Researcher: A leucine in a loop offers its greasy side chain at this site on the target, a DUF4440 domain-containing protein from Euryarchaeota.

The target is MTLPGTPGPLATVLLAHEKARARAWKEKNTRALDVLLAPDFVEINALGRFSKKEVLKTLLPSLTLHEFIISDPRMVVASPDAAVLIYQCIEDITLKGQRIFGTFHVAAHYAKRENKWVLLVWQITPVSC

The starting nanobody is EVQLVESGGGLVQPGGSLRLSCTTSTSISNLYLMGWYRQAPGKQRELVASIYIIGLIKYADSMKGRFTISRDNARNTVFLEMNNLTTEDTAVYYCNARRLTPHGHTPEYWGQGTQVTVSS

Backbone model:
């Protein structure tokens, strides 16, 4: 079920988590990001597939996130303890001196573990031209 | 267009070593990912090793400890050092590179391949 217009309580929580994730990237705050990510976290992006360790130790120090603007969020609830937040974003980054700026689709897969929502899989793909 | 030229293949006895080279027509600082793939007769092409511009290196499990990927930015070259070769390593080895565009697309380039034959 899509939650258009007025997000429900869970959608509000998960959207806040996504904003906190982006802020941690922007500030290069490894500790804040570590807390948000599950131990078995995986990121899938244009560069490939990355484990939590690879994200924290290699990807985070190598990328500068300038802006991350979320729009059109939707949520798919799989169970009381599992949900996917789907949204579009404008992302502005620099990787090794190369700036990438564009519109992307994100699927953020969350699970509730030990009474806490953590990010399991984060996938981002460019919007087709 | 990015051109990739492999060299260093050949015939080697089991237990032997080879060093493959892949030279690019552009600066490898413009290539966020370079790697080696191989294809044995009748098999699917498979990843051997890859090296990211951000410094991350990945190996296929079967090559663990025997193969080493490295890069020399000044020479626009990526190397694959292959040690303790067996007949199962016989394949055509292909160099692969990916560029990252300003819009987030990752066009891919392949070399023509170099034959590695391990036989007693």
């Amino acid at each position: 079920m899509t939650l258009p217009g007025t997000p429900g309580p869970l959608a509000t929580v998960l959207l806040a988590h996504e904003k906190a994730r982006a802020r941690a990237w922007k500030e290069k705050n490894t500790r804040a990001l570590d807390v948000l990510l599950a131990p078995d976290f995986v990121e899938i992006n244009a560069l490939g597939r990355f484990s939590k360790k690879e994200v924290l130790k290699t990807l985070l120090p190598s990328l500068t996130l300038h802006e991350f603007i979320i729009s059109d969020p939707r949520m798919v609830v799989a169970s009381p303890d599992a949900a996917v937040l789907i949204y579009q974003c404008i992302e502005d980054i620099t990787l090794k001196g190369q700036r990438i700026f564009g519109t992307f689709h994100v699927a953020a897969h969350y699970a509730k573990r030990e009474n806490k929502w953590v990010l399991l899989v984060w996938q981002i793909t460019p919007v087709s031209c | 267009e990015v051109q990739l030229v492999e060299s260093g293949g050949g015939l080697v006895q089991p237990g032997g070593s080879l060093r493959l080279s892949c030279t690019t027509s552009t600066s490898i600082s413009n290539l966020y990912l370079m790697g080696w793939y191989r294809q044995a007769p009748g098999k699917q092409r498979e990843l051997v090793a890859s090296i990211y511009i951000i410094g991350l290196i990945k190996y296929a499990d079967s090559m663990k400890g025997r193969f080493t990927i490295s890069r020399d930015n000044a020479r626009n070259t990526v190397f694959l050092e292959m040690n303790n070769l067996t007949t199962e390593d016989t394949a055509v080895y292909y160099c692969n590179a990916r560029r990252l565009t300003p819009h987030g697309h990752t066009p891919e380039y392949w070399g023509q391949g170099t034959q590695v034959t391990v036989s007693s």

How do they meet?

Modeller: All structures and binding effects here are predictions; none of these nanobodies has been made or assayed. Numbering runs sequentially along each chain. That leucine, target L47, lies against binder Y32 in CDR1 and Y52 in CDR2. CDR2 also covers target F50 and nearby helical residues, while CDR3 reaches target A46, I100, F101 and P126.

Researcher: What do the binder substitutions I54K and H105R do?

Modeller: They are expected to hurt badly. Binder I54 nestles among target T58, L59, S62, L95 and K96, and binder H105 rests on target P126. The variant has no reliable placement. A charge may suit the partly greasy patch poorly, but either substitution could be responsible.

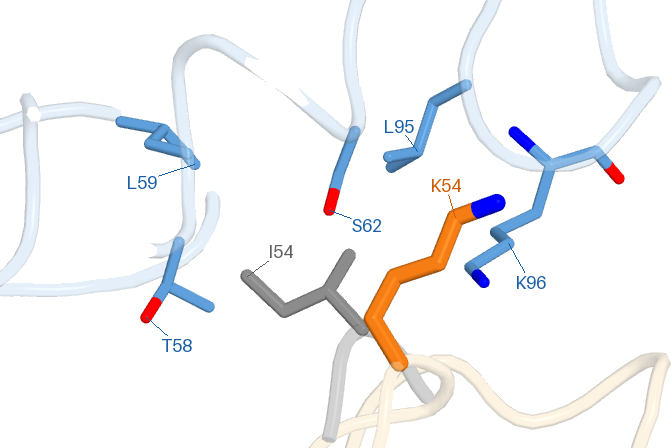
I54K is overlaid on the parent's pose by target T58, L59, S62, L95 and K96, with the old side chain gray, the new orange and the target blue. In every panel, a dashed line is a polar contact in that particular model; the text goes by what most predictions agree on, which may be fewer bonds.

Researcher: And L56K with T106M?

Modeller: This pair is also expected to hurt greatly. Binder L56 lies against target F50 and E54, and binder T106 against target A46. No dependable pose emerges, perhaps because lysine covers an aromatic ring less well than leucine.

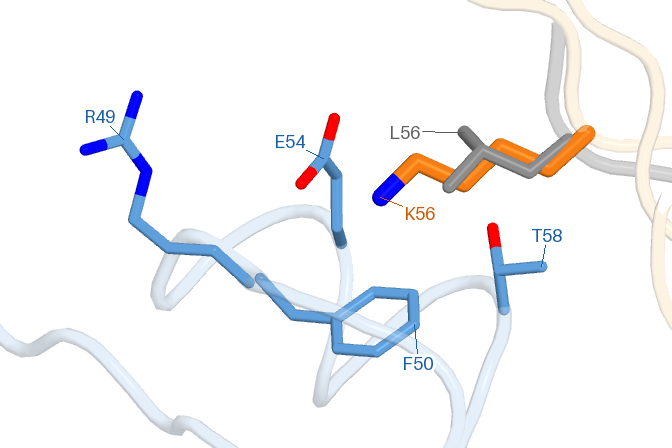
L56K is laid onto the parent's pose beside target R49, F50, E54 and T58.

Researcher: What about Y32N with T106G?

Modeller: Together they are expected to hurt severely. Binder Y32 and T106 touch neighbouring target loop residues, L47 and A46. Both side chains shrink, but without a credible pose the loss cannot be pinned on either.

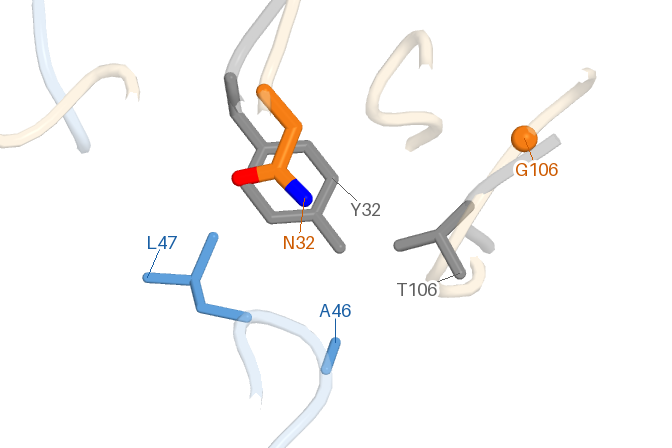
Y32N and T106G appear with target A46 and L47.

Researcher: How do Y52W and H105M fare?

Modeller: They are expected to hurt a great deal. Binder Y52 touches target L47 and F50 and hydrogen-bonds to the L47 backbone. Tryptophan is bulkier and lacks the hydroxyl, while methionine removes the ring beside target P126. Either might explain why the placement becomes uncertain.

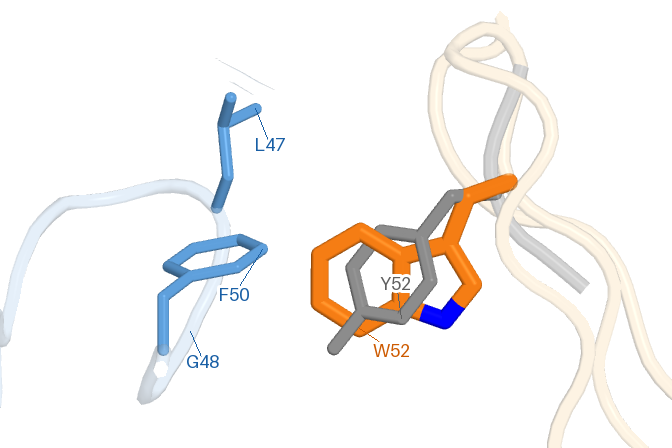
Y52W is shown with target L47, G48 and F50.

Researcher: What happens with R98L and H103R?

Modeller: This round is expected to help, and its design becomes the parent. Binder R98 has no consistent partner, whereas leucine grazes target A46. Binder H103 only brushes target I100, F101 and P126, but arginine hydrogen-bonds to the F101 backbone, plausibly thanks to its reach. Binder Y32 also gains a bond to the target's L95 backbone. Neither substitution can take sole credit.

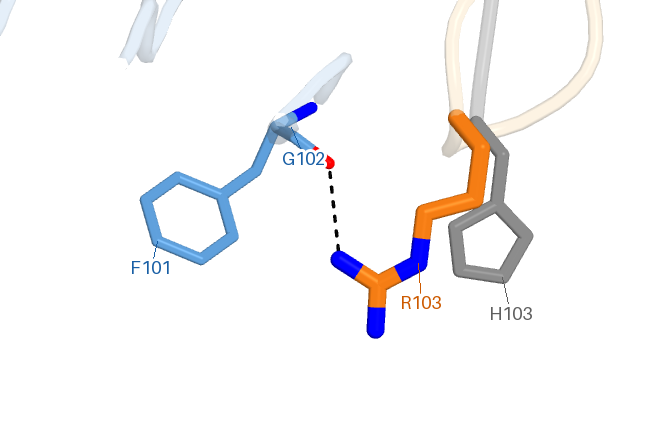
H103R appears beside target F101 and G102.

Researcher: On that parent, what of T106P and P107V?

Modeller: They are expected to help, and both carry forward. Binder P106 touches target A46 just as threonine does, and position 107 has no lasting contact either way. Binder L100 gains contact with target L47. Proline restricts the backbone, so moving it may reshape CDR3 favorably.

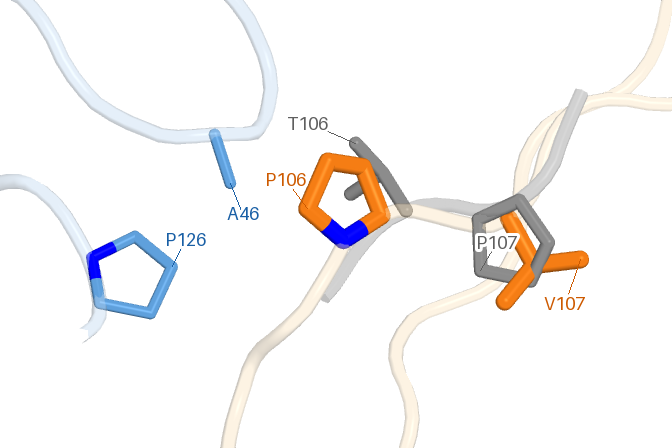
T106P and P107V are drawn with target A46 and P126.

Researcher: And Y52V with G104E?

Modeller: That combination is expected to hurt sharply. Valine lacks the ring and hydroxyl that binder Y52 offers target L47 and F50. Glutamate adds bulk and charge where binder G104 skims nonpolar target A46, I100, F104 and P126. Both are plausible causes, though the new contacts cannot be reliably placed.

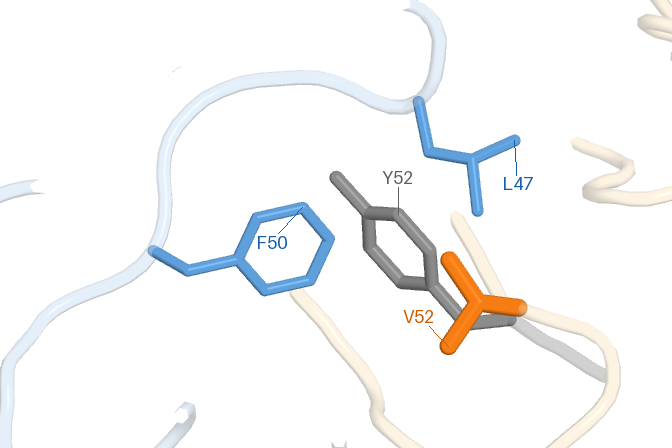
Y52V is superimposed on the parent's pose near target L47 and F50.

Researcher: What about Y52R with R103L?

Modeller: These are expected to hurt heavily. Arginine can donate hydrogen bonds, but may not reproduce tyrosine's fit against target L47 and F50. Binder R103, in this parent, only grazes the target around F101 and P126. No convincing pose remains to separate the effects.

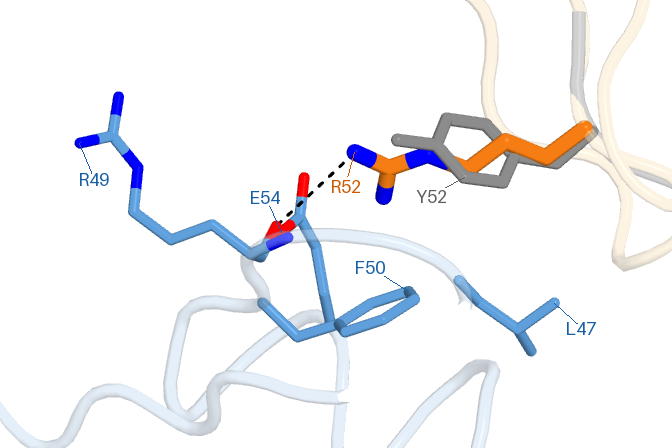
Y52R is shown among target L47, R49, F50 and E54.

Researcher: Suppose the substitutions are L56E and H105G?

Modeller: They are expected to hurt greatly. Replacing binder L56 puts an acid near target F50 and E54, and the latter could repel it. Binder H105 now hydrogen-bonds to the target's V127 backbone besides touching P126, and glycine removes its ring. The variant's position is unresolved.

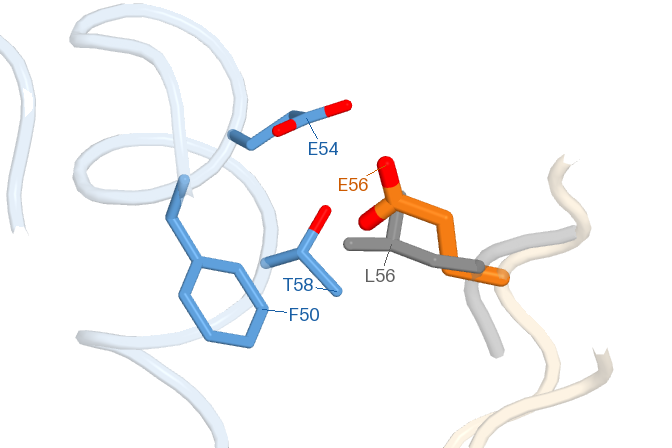
L56E is laid onto the parent's pose by target F50, E54 and T58.

Researcher: How about Y32N with I53M?

Modeller: The pair is expected to help, giving a new parent. Binder Y32 touches target L47, L95, Q98 and I100, with hydrogen bonds to Q98 and the L95 backbone. Asparagine keeps just the L47 contact and the Q98 bond. Binder M53, like isoleucine, leans on target K96. Elsewhere, binder I54 regains target L95 and binder H105 picks up target S128. The earlier loss with Y32N may therefore reflect T106G or the different parent.

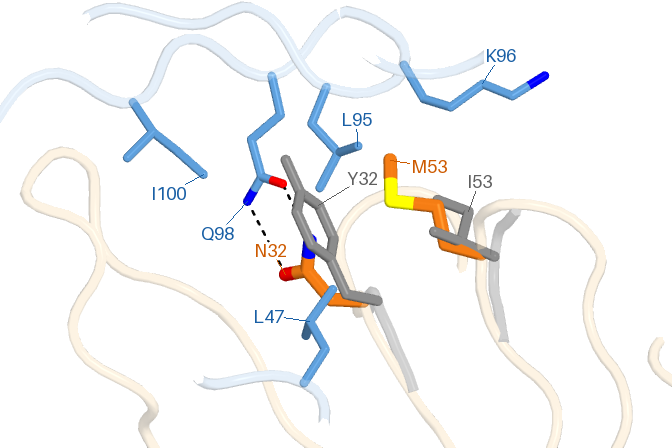
Y32N and I53M appear with target L47, L95, K96, Q98 and I100.

Researcher: What comes of I54V and L98R?

Modeller: They are expected to make little difference, so the parent stays. The shorter valine keeps target T58, S62 and L95 but loses L59. Binder R98 touches target L47 and bonds to the A46 backbone, both of which leucine merely brushes, while binder H105 loses target S128. Gains and losses may cancel.

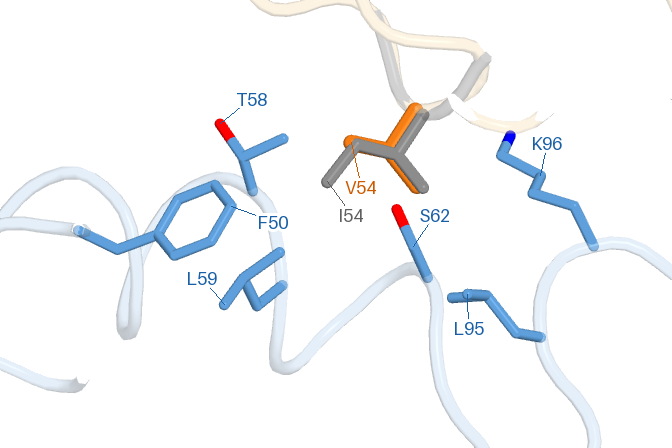
I54V is drawn among target F50, T58, L59, S62, L95 and K96.

Researcher: And K58R with H105G?

Modeller: This round is expected to hurt badly. Binder K58 forms a salt bridge with target E54 and bonds to the target's R49 backbone, while binder H105 lies along target P126 to C129. The variant sits differently, with arginine skimming target R99, I100, F101 and F104, and glycine grazing target T58. Preserving the charge does not preserve the pose, at least with the histidine gone.

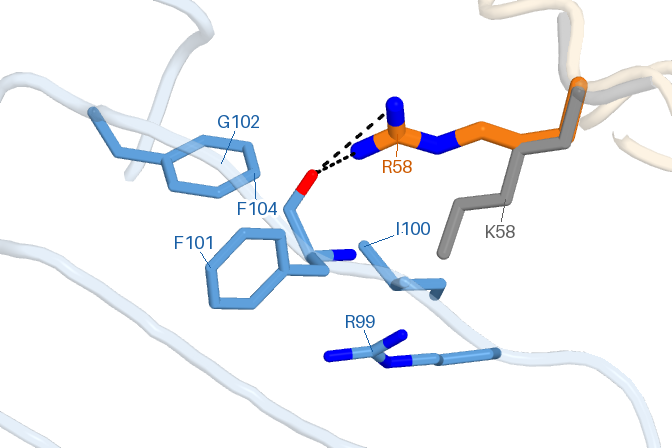
K58R is shown by target R99, I100, F101, G102 and F104, with the parent laid onto the new pose.

Researcher: What do L56G and P106L do?

Modeller: They are expected to hurt severely. Glycine removes the side chain covering target F50, E54 and T58, and leucine replaces the proline against target A46. Lost packing or looser loops could explain the lack of a trustworthy pose.

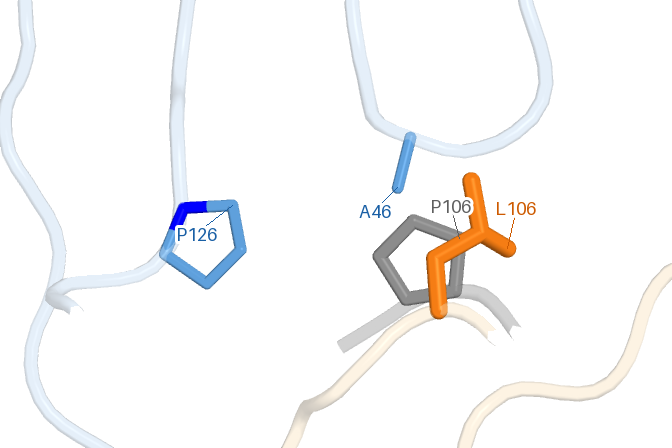
P106L is overlaid on the parent's pose near target A46 and P126.

Researcher: What about G104V with H105Y?

Modeller: These are expected to hurt a great deal. Valine rests on target I100 and F104, which glycine only skims. Tyrosine keeps target P126 and S128 but loses C129 and the V127 backbone bond, and binder P106 leaves target A46. The added bulk may displace the loop.

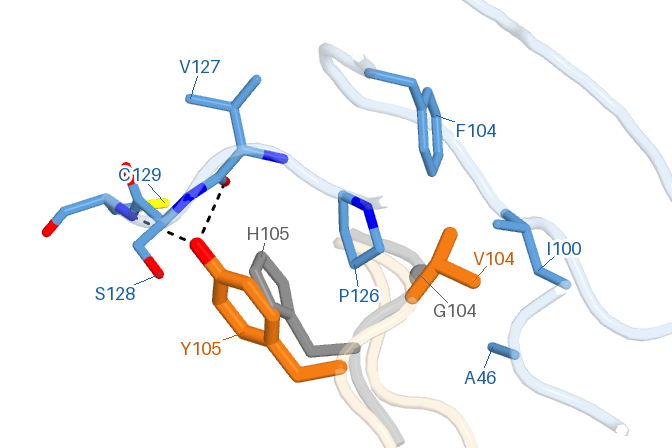
G104V and H105Y appear with target A46, I100, F104 and P126 to C129.

Researcher: And L56G with H105F?

Modeller: Together they are expected to hurt greatly. Glycine again strips away the leucine beside target F50. Phenylalanine offers target P126 a ring but lacks histidine's hydrogen-bonding nitrogens. Either loss could matter, and the placement is too uncertain to say which.

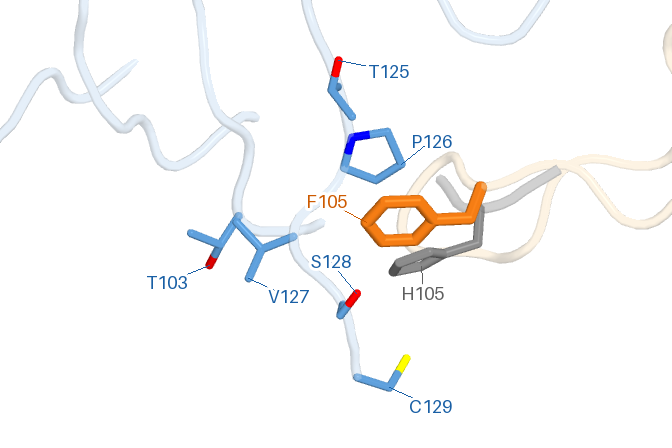
H105F is laid onto the parent's pose beside target T103 and T125 to C129.

Researcher: Which design comes out best?

Modeller: The one carrying Y32N, I53M, R98L, H103R, T106P and P107V. Together these are expected to help greatly over the start, and the interface is confidently modelled.

Its sequence is EVQLVESGGGLVQPGGSLRLSCTTSTSISNLNLMGWYRQAPGKQRELVASIYMIGLIKYADSMKGRFTISRDNARNTVFLEMNNLTTEDTAVYYCNALRLTPRGHPVEYWGQGTQVTVSS

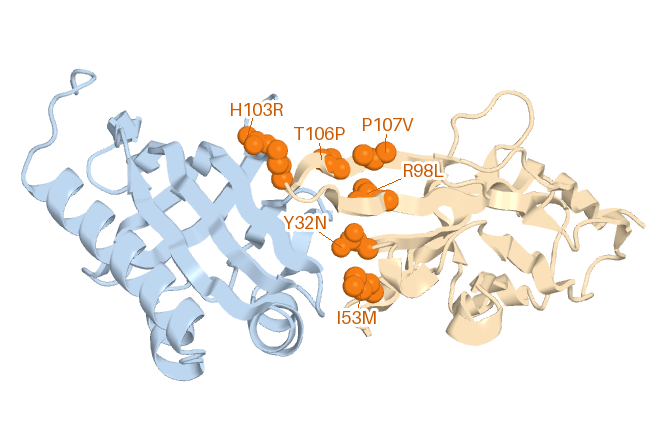
The whole complex shows the target in pale blue and the binder in pale orange, with side chains differing from the start as orange spheres.

Researcher: What does this target want from a binder?

Modeller: The predictions favor nonpolar cover supported by hydrogen bonds to the target's backbone. In CDR2, that means tyrosine at 52 against target L47 and F50, branched nonpolar side chains at 54 and 56, and lysine at 58 beside target E54. In CDR1, asparagine can suffice at 32 to reach target Q98.

In CDR3, they favor L100 and P102 bonding through their backbones to target Q98 and F101, glycine at 104, histidine at 105 along the target's tail, and proline at 106 against target A46. They disfavor replacing binder Y52 or H105, adding charge at 54 or 56, stripping 56 to glycine, or enlarging 104. Since the substitutions all come in pairs, each single-position preference remains an inference.